A tryptophan on a helix near the target's N-terminus formed the centre of this binding site, with a methionine one turn away and charged residues around the rim. The target was an SprT-like domain-containing protein from Gammaproteobacteria, and the binder was a nanobody. All structures and outcomes were computed rather than measured, with each mutant judged by the interface of its predicted complex.

Target sequence: MDSTDAIAALMSWAVMLSHYPSPTHLPVIEYAPHRFFVEHACGGKKCGAIGWYDNQGTIYIDERLKSQDTVSTRGLIVHEMVHYLQDLSGKFDPTGCRDSRLREQEAYAIQREFIARAAGQAAFLTVMFRDC

Starting nanobody: QVQLQESGGGLVQAGGSLRLSCVASGRTVSDLLTVWFRQAPGKERKFVAAIFGDRTKYAESVKGRFTISRDNAKNTVHLQMNSLKPEDTAVYYCHSLDFSSGESYWGKGTQVTVSS

A model of the two together, with the target as the first chain:
């Protein structure tokens, strides 16, 4: 999922399901190997992260998902798009642990709603938060 | 299969109004996220407005001038465009995403030209 039209469509969903305004610019989607997520999302410790937003307009998705246009993959991208919208909003302290939990709580909630609507039933997600 | 047909484009003087329509077939519009995009020559498609259920969203550049609405009886989404400016000149596309299938559909577009 890397065409400009597909990215715009998913951003339309992220905006519609959130309280954020439509952004002037779309985020860039990049694909990366798992070790990238271990380093950047998980502080070098082994983890299951497969998506990450860099706070600079780029969303990274695990490269194994590049050829898969599934509800789950779209939901993951929507989750990271919520982080993009949060970044643009200026409402969160990027260094604050409490704000990190609030950002993830919101992103998971919107991801869950997206997947539930796409599947026509309740969505079950394993959520991961850092303790403060 | 969802099919989308836009209509209502044309030539209008600045300050004028147009009403675009996007007629859907194959699904009810109430079950779709419908988005209007526009594309000026040589530029990327840009978000204009969207409607899903009772929710609407607008690009900042059109807020207060454009209104998106849905007519369930005619299975149609409308874009009312008031106070048109030359910079609104573009091909306007209707786009929908069907949550049930995960498929997305594009209309063929309708030209809007705003002259000074």
């Amino acid at each position: 999922m890397d065409s400009t039209d597909a990215i715009a469509a998913l951003m339309s969903w992220a905006v519609m399901l959130s309280h954020y305004p439509s952004p002037t610019h779309l985020p860039v989607i990049e694909y990366a190997p798992h070790r990238f997520f271990v380093e950047h999302a998980c502080g070098g410790k082994k983890c299951g992260a497969i998506g990450w937003y860099d706070n600079q307009g780029t969303i990274y998705i695990d490269e194994r998902l590049k050829s898969q246009d599934t509800v789950s993959t779209r939901g993951l991208i929507v989750h990271e798009m919520v982080h993009y919208l949060q970044d643009l909003s200026g409402k969160f302290d990027p260094t604050g642990c409490r704000d990190s939990r609030l950002r993830e709580q919101e992103a998971y909630a919107i991801q869950r709603e997206f997947i539930a609507r796409a599947a026509g039933q309740a969505a079950f997600l394993t959520v991961m938060f850092r303790d403060c | 299969q969802v099919q989308l047909q836009e209509s209502g484009g044309g030539l209008v003087q600045a300050g004028g109004s147009l009403r675009l329509s996007c007629v859907a077939s194959g699904r009810t519009v109430s079950d779709l996220l419908t988005v209007w995009f526009r594309q000026a020559p040589g530029k990327e498609r840009k978000f204009v407005a969207a409607i899903f259920g009772d929710r609407t969203k607008y690009a900042e550049s059109v807020k207060g001038r454009f209104t998106i609405s849905r007519d369930n009886a005619k299975n149609t989404v409308h874009l009312q465009m008031n106070s048109l400016k030359p910079e609104d000149t573009a091909v306007y596309y209707c786009h929908s995403l069907d949550f049930s299938s995960g498929e997305s559909y594009w209309g063929k577009g309708t030209q809007v030209t705003v002259s000074s």

Numbering is sequential along each chain, without an antibody scheme. At the start, the nanobody's Leu33, Phe52, Leu97 and Phe99 surrounded that tryptophan, Trp13. Each mutant was compared with the parent sequence, meaning the best design so far.

## Ile51 to Val

Changing Ile51 to Val in CDR2 left predicted binding about the same. Both side chains only grazed the target's Met16, so the missing carbon probably mattered little. Ile51 stayed.

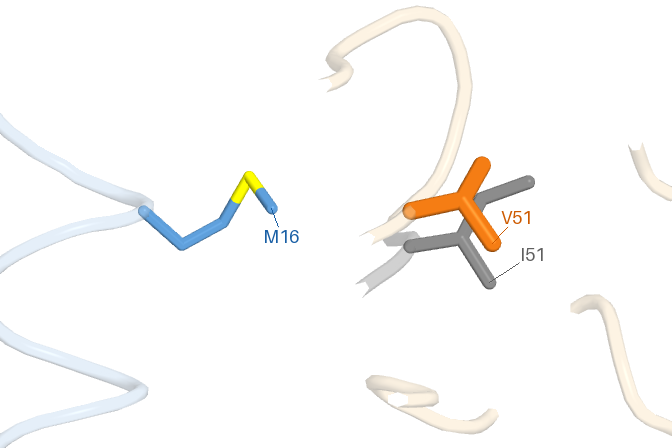
Ile51 to Val beside the target's Met16, with the old side chain in gray, the new one in orange and the target residue in blue. The close-ups each come from a single predicted structure, whose polar contacts are dashed; the text follows the consensus of the predictions, so the two can differ.

## Leu33 to Val

Leu33 to Val, in CDR1, gave a poorer predicted binder and was dropped. Leucine had rested against the target's Ser12, Trp13 and Met16, whereas the mutant could not be placed with confidence. Valine may have been too short to reach this patch.

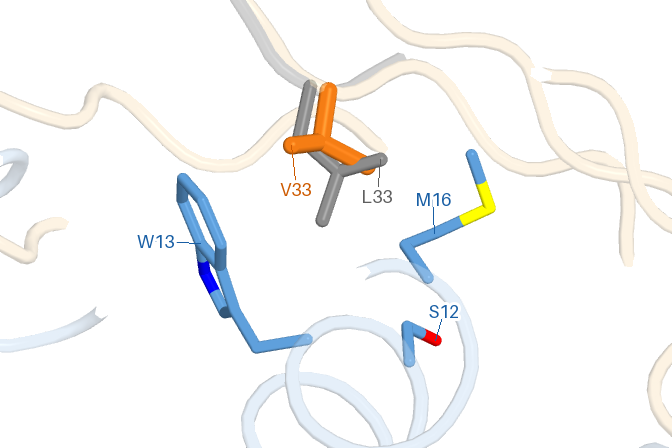
Leu33 to Val, with the target's Ser12, Trp13 and Met16.

## Ser100 to Ala

With Ser100 to Ala in CDR3, the nanobody was a comparable predicted binder, and the parent sequence stood. Either residue merely brushed the target's Ala118, suggesting that the hydroxyl contributed little.

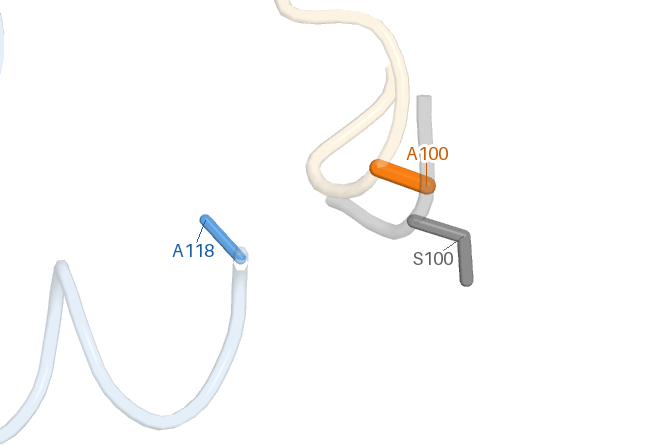
Ser100 to Ala near the target's Ala118.

## Phe52 to Gly

The CDR2 edit Phe52 to Gly made a poorer predicted binder. The ring had lain against the target's Trp13, Met16 and Arg117, and no reliable complex emerged without it. Glycine probably left a gap and may have loosened the loop.

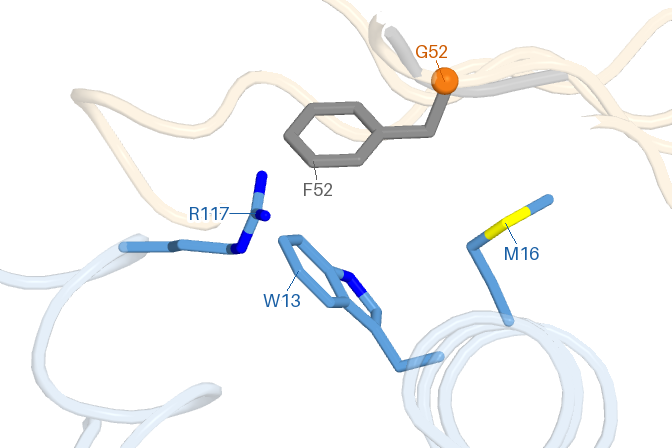
Phe52 to Gly, with the target's Trp13, Met16 and Arg117.

## Positions 52, 97 and 102

Combining Phe52 to Val with the CDR3 edits Leu97 to Val and Gly102 to Lys produced a poorer predicted binder, of uncertain placement. Two side chains touching the target's Trp13 shrank at once, and a positive charge replaced a glycine near its Arg74. Lost packing or repulsion could have contributed, but the effects were not separable.

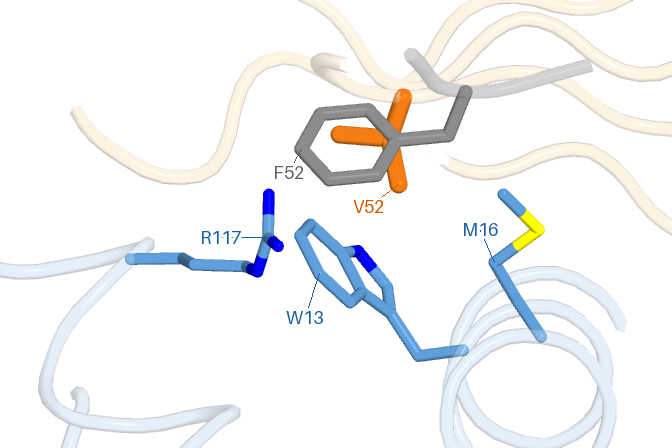
Phe52 to Val, with the target's Trp13, Met16 and Arg117.

## Positions 52, 55 and 56

A mutant carrying Phe52 to Asp, Arg55 to Asp and Thr56 to Val, all in CDR2, was a poorer predicted binder and had no dependable model. Arg55 had formed a salt bridge with the target's Glu113, which aspartate might repel, and Asp52 put a charge where a hydrophobic ring had been. Thr56 had hardly met the target. No single edit could be blamed.

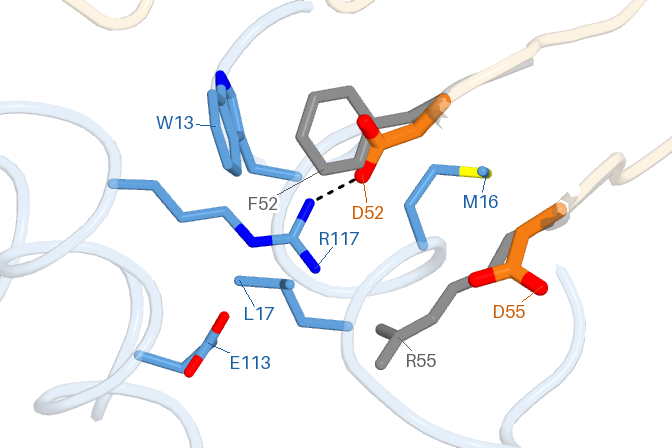
Phe52 to Asp and Arg55 to Asp, with the target's Trp13, Met16, Glu113 and Arg117.

## Lys57 to Asp

Lys57 to Asp, in CDR2, yielded a poorer predicted binder with no clear binding orientation. Lysine had run along the target's Val15 and Met16 and hydrogen-bonded to the backbone of Ser18 and Tyr20. Aspartate, short and unable to donate such bonds, presumably did neither job.

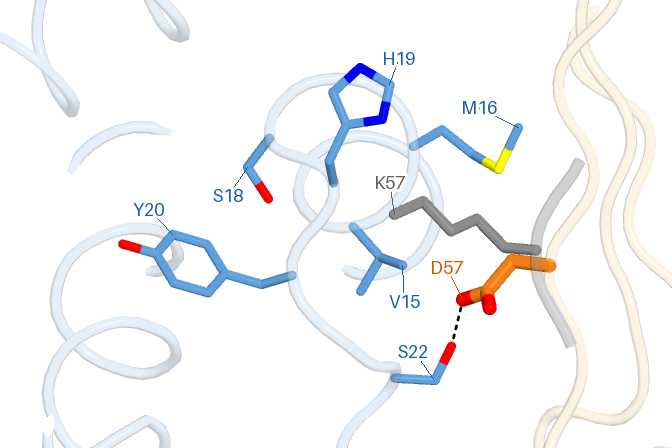
Lys57 to Asp, with the target's Val15, Met16, Ser18 and Tyr20.

## Positions 50, 95 and 102

Ala50 to Trp in CDR2, with His95 to Ile and Gly102 to Glu in CDR3, made a poorer predicted binder. His95 had leaned on the target's Ala9, while Ala50 and Gly102 had skimmed its Met16 and Arg74, respectively. Tryptophan may have crowded the interface, but the mutant's structure was too uncertain to single out a cause.

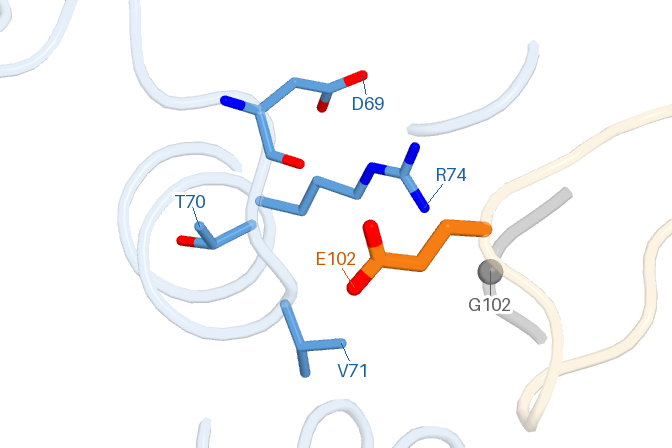
Gly102 to Glu, with the target's Asp69, Thr70, Val71 and Arg74.

## Arg55 to Tyr

Editing Arg55 to Tyr resulted in a poorer predicted binder that could not be reliably positioned. Arginine had touched the target's Met16, hydrogen-bonded to its backbone and paired with Glu113. These contacts apparently outweighed any repulsion from the target's nearby Arg117.

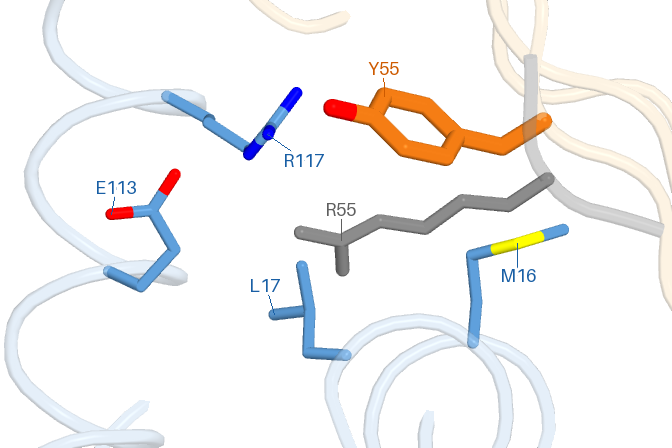
Arg55 to Tyr, with the target's Met16, Leu17, Glu113 and Arg117.

## Phe99 to Tyr

Phe99 to Tyr, in CDR3, gave a roughly equivalent predicted binder. Both rings contacted the target's Trp13, Phe114, Arg117 and Ala118, and the hydroxyl added no new interaction. The starting nanobody remained the parent sequence.

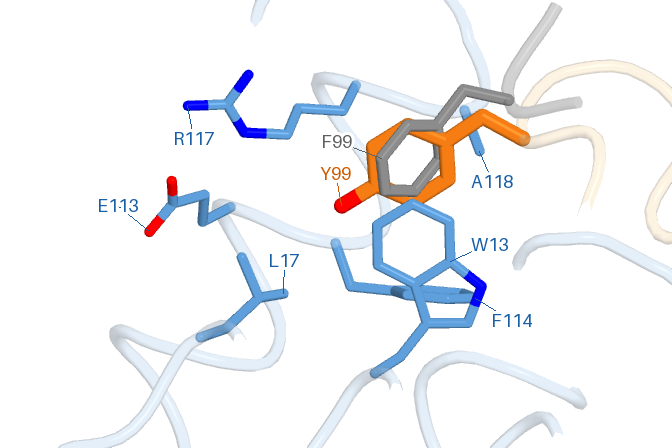
Phe99 to Tyr, with the target's Trp13, Phe114, Arg117 and Ala118.

## Phe99 to Val

Phe99 to Val gave a far better predicted binder, which became the parent sequence. Valine still met the target's Trp13, Phe114 and Ala118, though no longer Arg117. The backbones of Val99 and Ser100 gained hydrogen bonds to the target's Arg74. Elsewhere, Leu97 reached the target's Leu10, and framework Lys46 bonded to the target's backbone at Thr24. The smaller side chain seemingly let CDR3 settle closer than either ring had allowed.

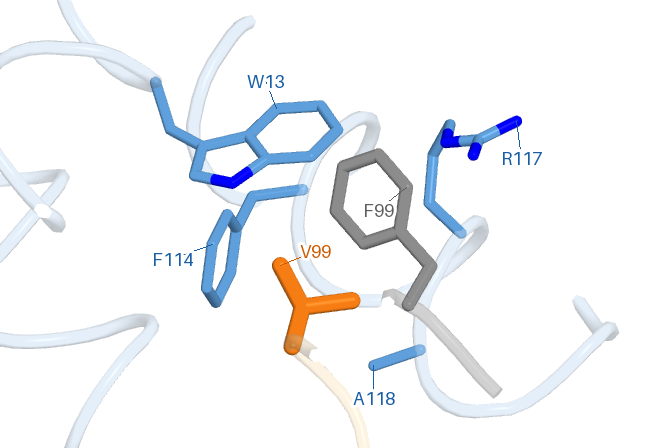
Phe99 to Val, with the target's Trp13, Phe114, Arg117 and Ala118.

## Leu97 to Ala

Shortening Leu97 to Ala made a better predicted binder, and the edit was carried forward. Leucine had touched the target's Ala9, Leu10 and Trp13, whereas alanine kept only Trp13. Framework residues Phe37, Arg45 and Lys46 also lost interactions with the target's Ala8, Asp5 and Thr24. These losses did not explain the gain.

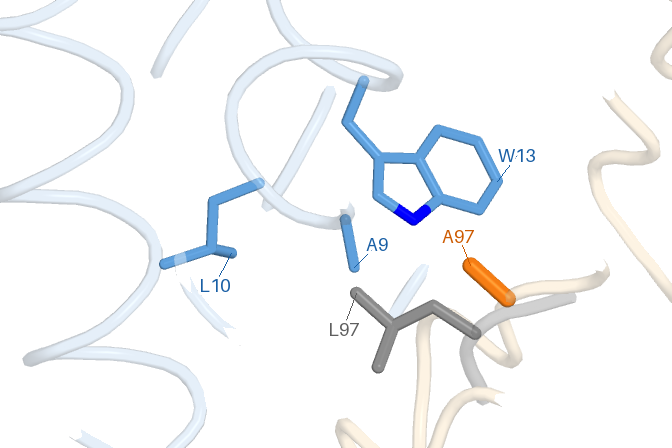
Leu97 to Ala, with the target's Ala9, Leu10 and Trp13.

## Positions 33, 55 and 97

Together, Leu33 to Ile, Arg55 to Ser and Ala97 to Asp produced a far poorer predicted binder and were discarded. Isoleucine kept leucine's partners, but serine gave up the salt bridge to the target's Glu113 and most contact with Met16. Asp97 hydrogen-bonded to the target's Trp13, possibly at the cost of burying a charge. The nanobody's Lys57 and Ser100 lost hydrogen bonds, although Phe37 and Arg45 regained their contacts. Each edit's share remained unclear.

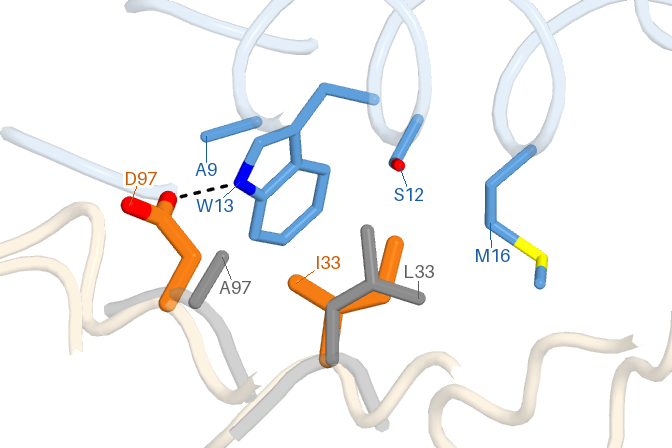
Leu33 to Ile and Ala97 to Asp, with the target's Ala9, Ser12, Trp13 and Met16.

## Phe52 to Leu

The Phe52 to Leu mutant was a poorer predicted binder, so the parent sequence stood. Leucine held the target's Trp13 and Met16 but not Arg117, and the nanobody's Arg55 lost its salt bridge to Glu113. Renewed framework contacts through Phe37 and Arg45 apparently did not compensate.

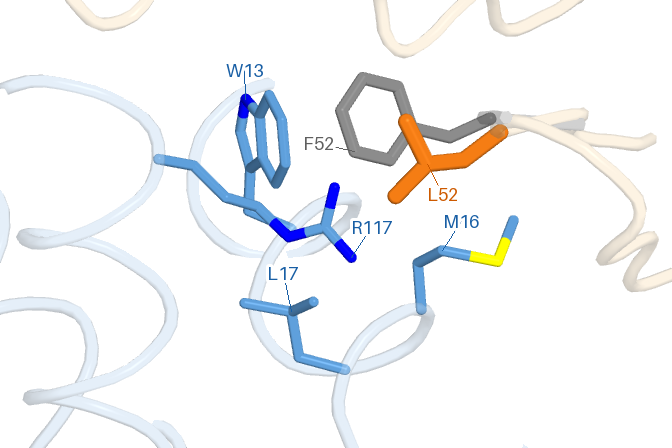
Phe52 to Leu, with the target's Trp13, Met16, Leu17 and Arg117.

## Leu33 to Phe

Enlarging Leu33 to Phe led to a far poorer predicted binder, with no trustworthy model of the complex. The space leucine filled against the target's Ser12, Trp13 and Met16 was perhaps too tight for a rigid ring.

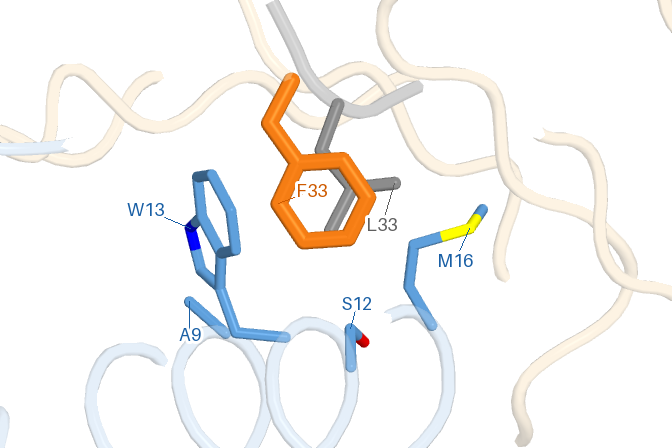
Leu33 to Phe, with the target's Ala9, Ser12, Trp13 and Met16.

## Leu33 to Ala

With Leu33 to Ala, the nanobody was a far poorer predicted binder, and its placement was unresolved. A methyl group probably could not span the target's Ser12, Trp13 and Met16. Alongside valine and phenylalanine, this suggested a narrow size preference, and Leu33 stayed.

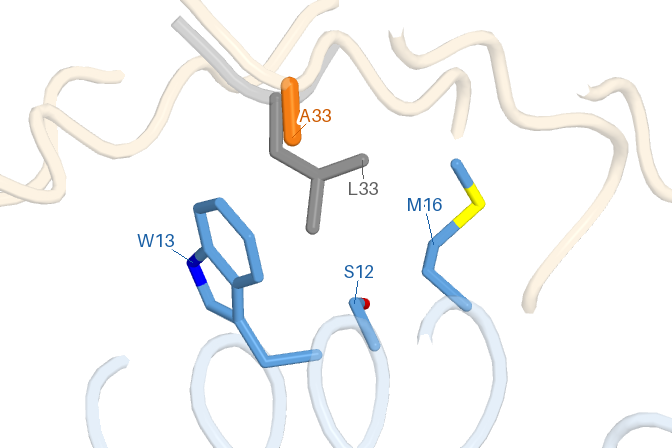
Leu33 to Ala, with the target's Ser12, Trp13 and Met16.

## Positions 51, 52 and 101

Ile51 to Val, Phe52 to Leu and the CDR3 edit Ser101 to Asp together made a better predicted binder, and all were kept. Val51 still only grazed the target's Met16, while Leu52 this time reached Arg117 as well as Trp13 and Met16. Ser101 had scarcely touched the target's Arg74, but Asp101 hydrogen-bonded to it through its own backbone. Framework Phe37, Glu44 and Arg45 gained packing against the target's Ala8, Thr4 and Asp5, whereas Arg55 and Ala97 lost theirs against Met16 and Trp13.

An acidic residue near arginine plausibly helped, particularly as the other two edits had brought no gain singly. However, Asp101 was never tested alone, so the credit belonged to the combination.

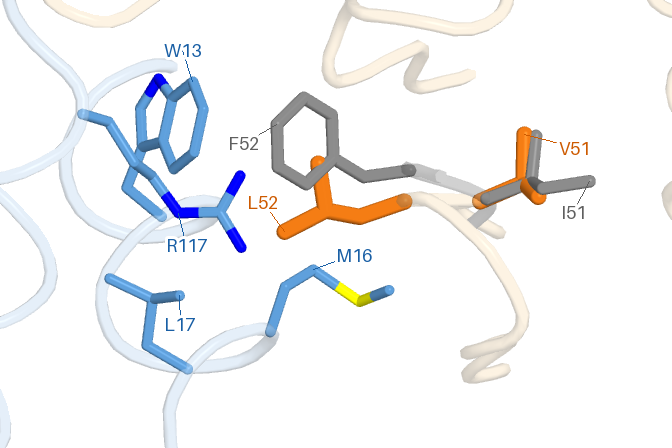
Phe52 to Leu and Ile51 to Val, with the target's Trp13, Met16, Leu17 and Arg117.

## The resulting nanobody

The best design overall carried Ile51 to Val, Phe52 to Leu, Leu97 to Ala, Phe99 to Val and Ser101 to Asp. It was a far better predicted binder than the start, with a confidently modelled interface.

Final sequence: QVQLQESGGGLVQAGGSLRLSCVASGRTVSDLLTVWFRQAPGKERKFVAAVLGDRTKYAESVKGRFTISRDNAKNTVHLQMNSLKPEDTAVYYCHSADVSDGESYWGKGTQVTVSS

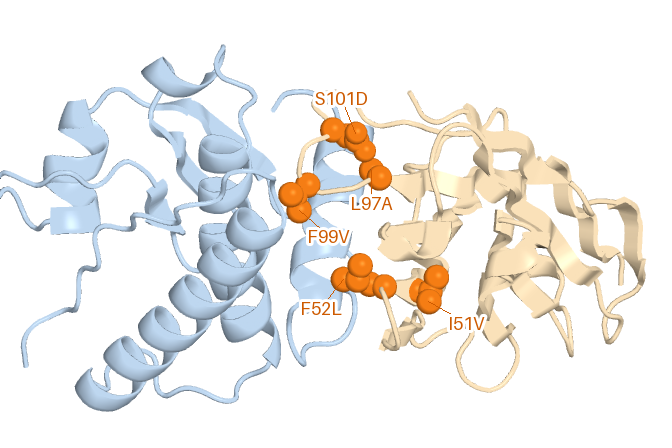
The final complex, with the target in pale blue, the nanobody in pale orange and the side chains that differ from the start as orange spheres.

## What the predictions favored

The predictions favored hydrophobic side chains of closely matched size around the target's Trp13 and Met16. Nanobody position 33 preferred leucine to alanine, valine or phenylalanine. Position 52 called for a sizeable hydrophobic residue, with leucine succeeding phenylalanine only alongside other edits. CDR3 did better with less bulk, taking alanine at 97 and valine at 99, and with backbone hydrogen bonds to the target's Arg74. Aspartate at 101 suited that arrangement as part of a combination.

At the rim, the models favored long, positively charged side chains: Arg55 for the target's Glu113, and Lys57 for its backbone at Val15, Ser18 and Tyr20. Framework contacts extended the interface but did not track the outcomes, and conservative edits at 51 and 100 mattered little. The edits to avoid were resizing Leu33, stripping the side chain from position 52, and giving up the basic residues at 55 and 57.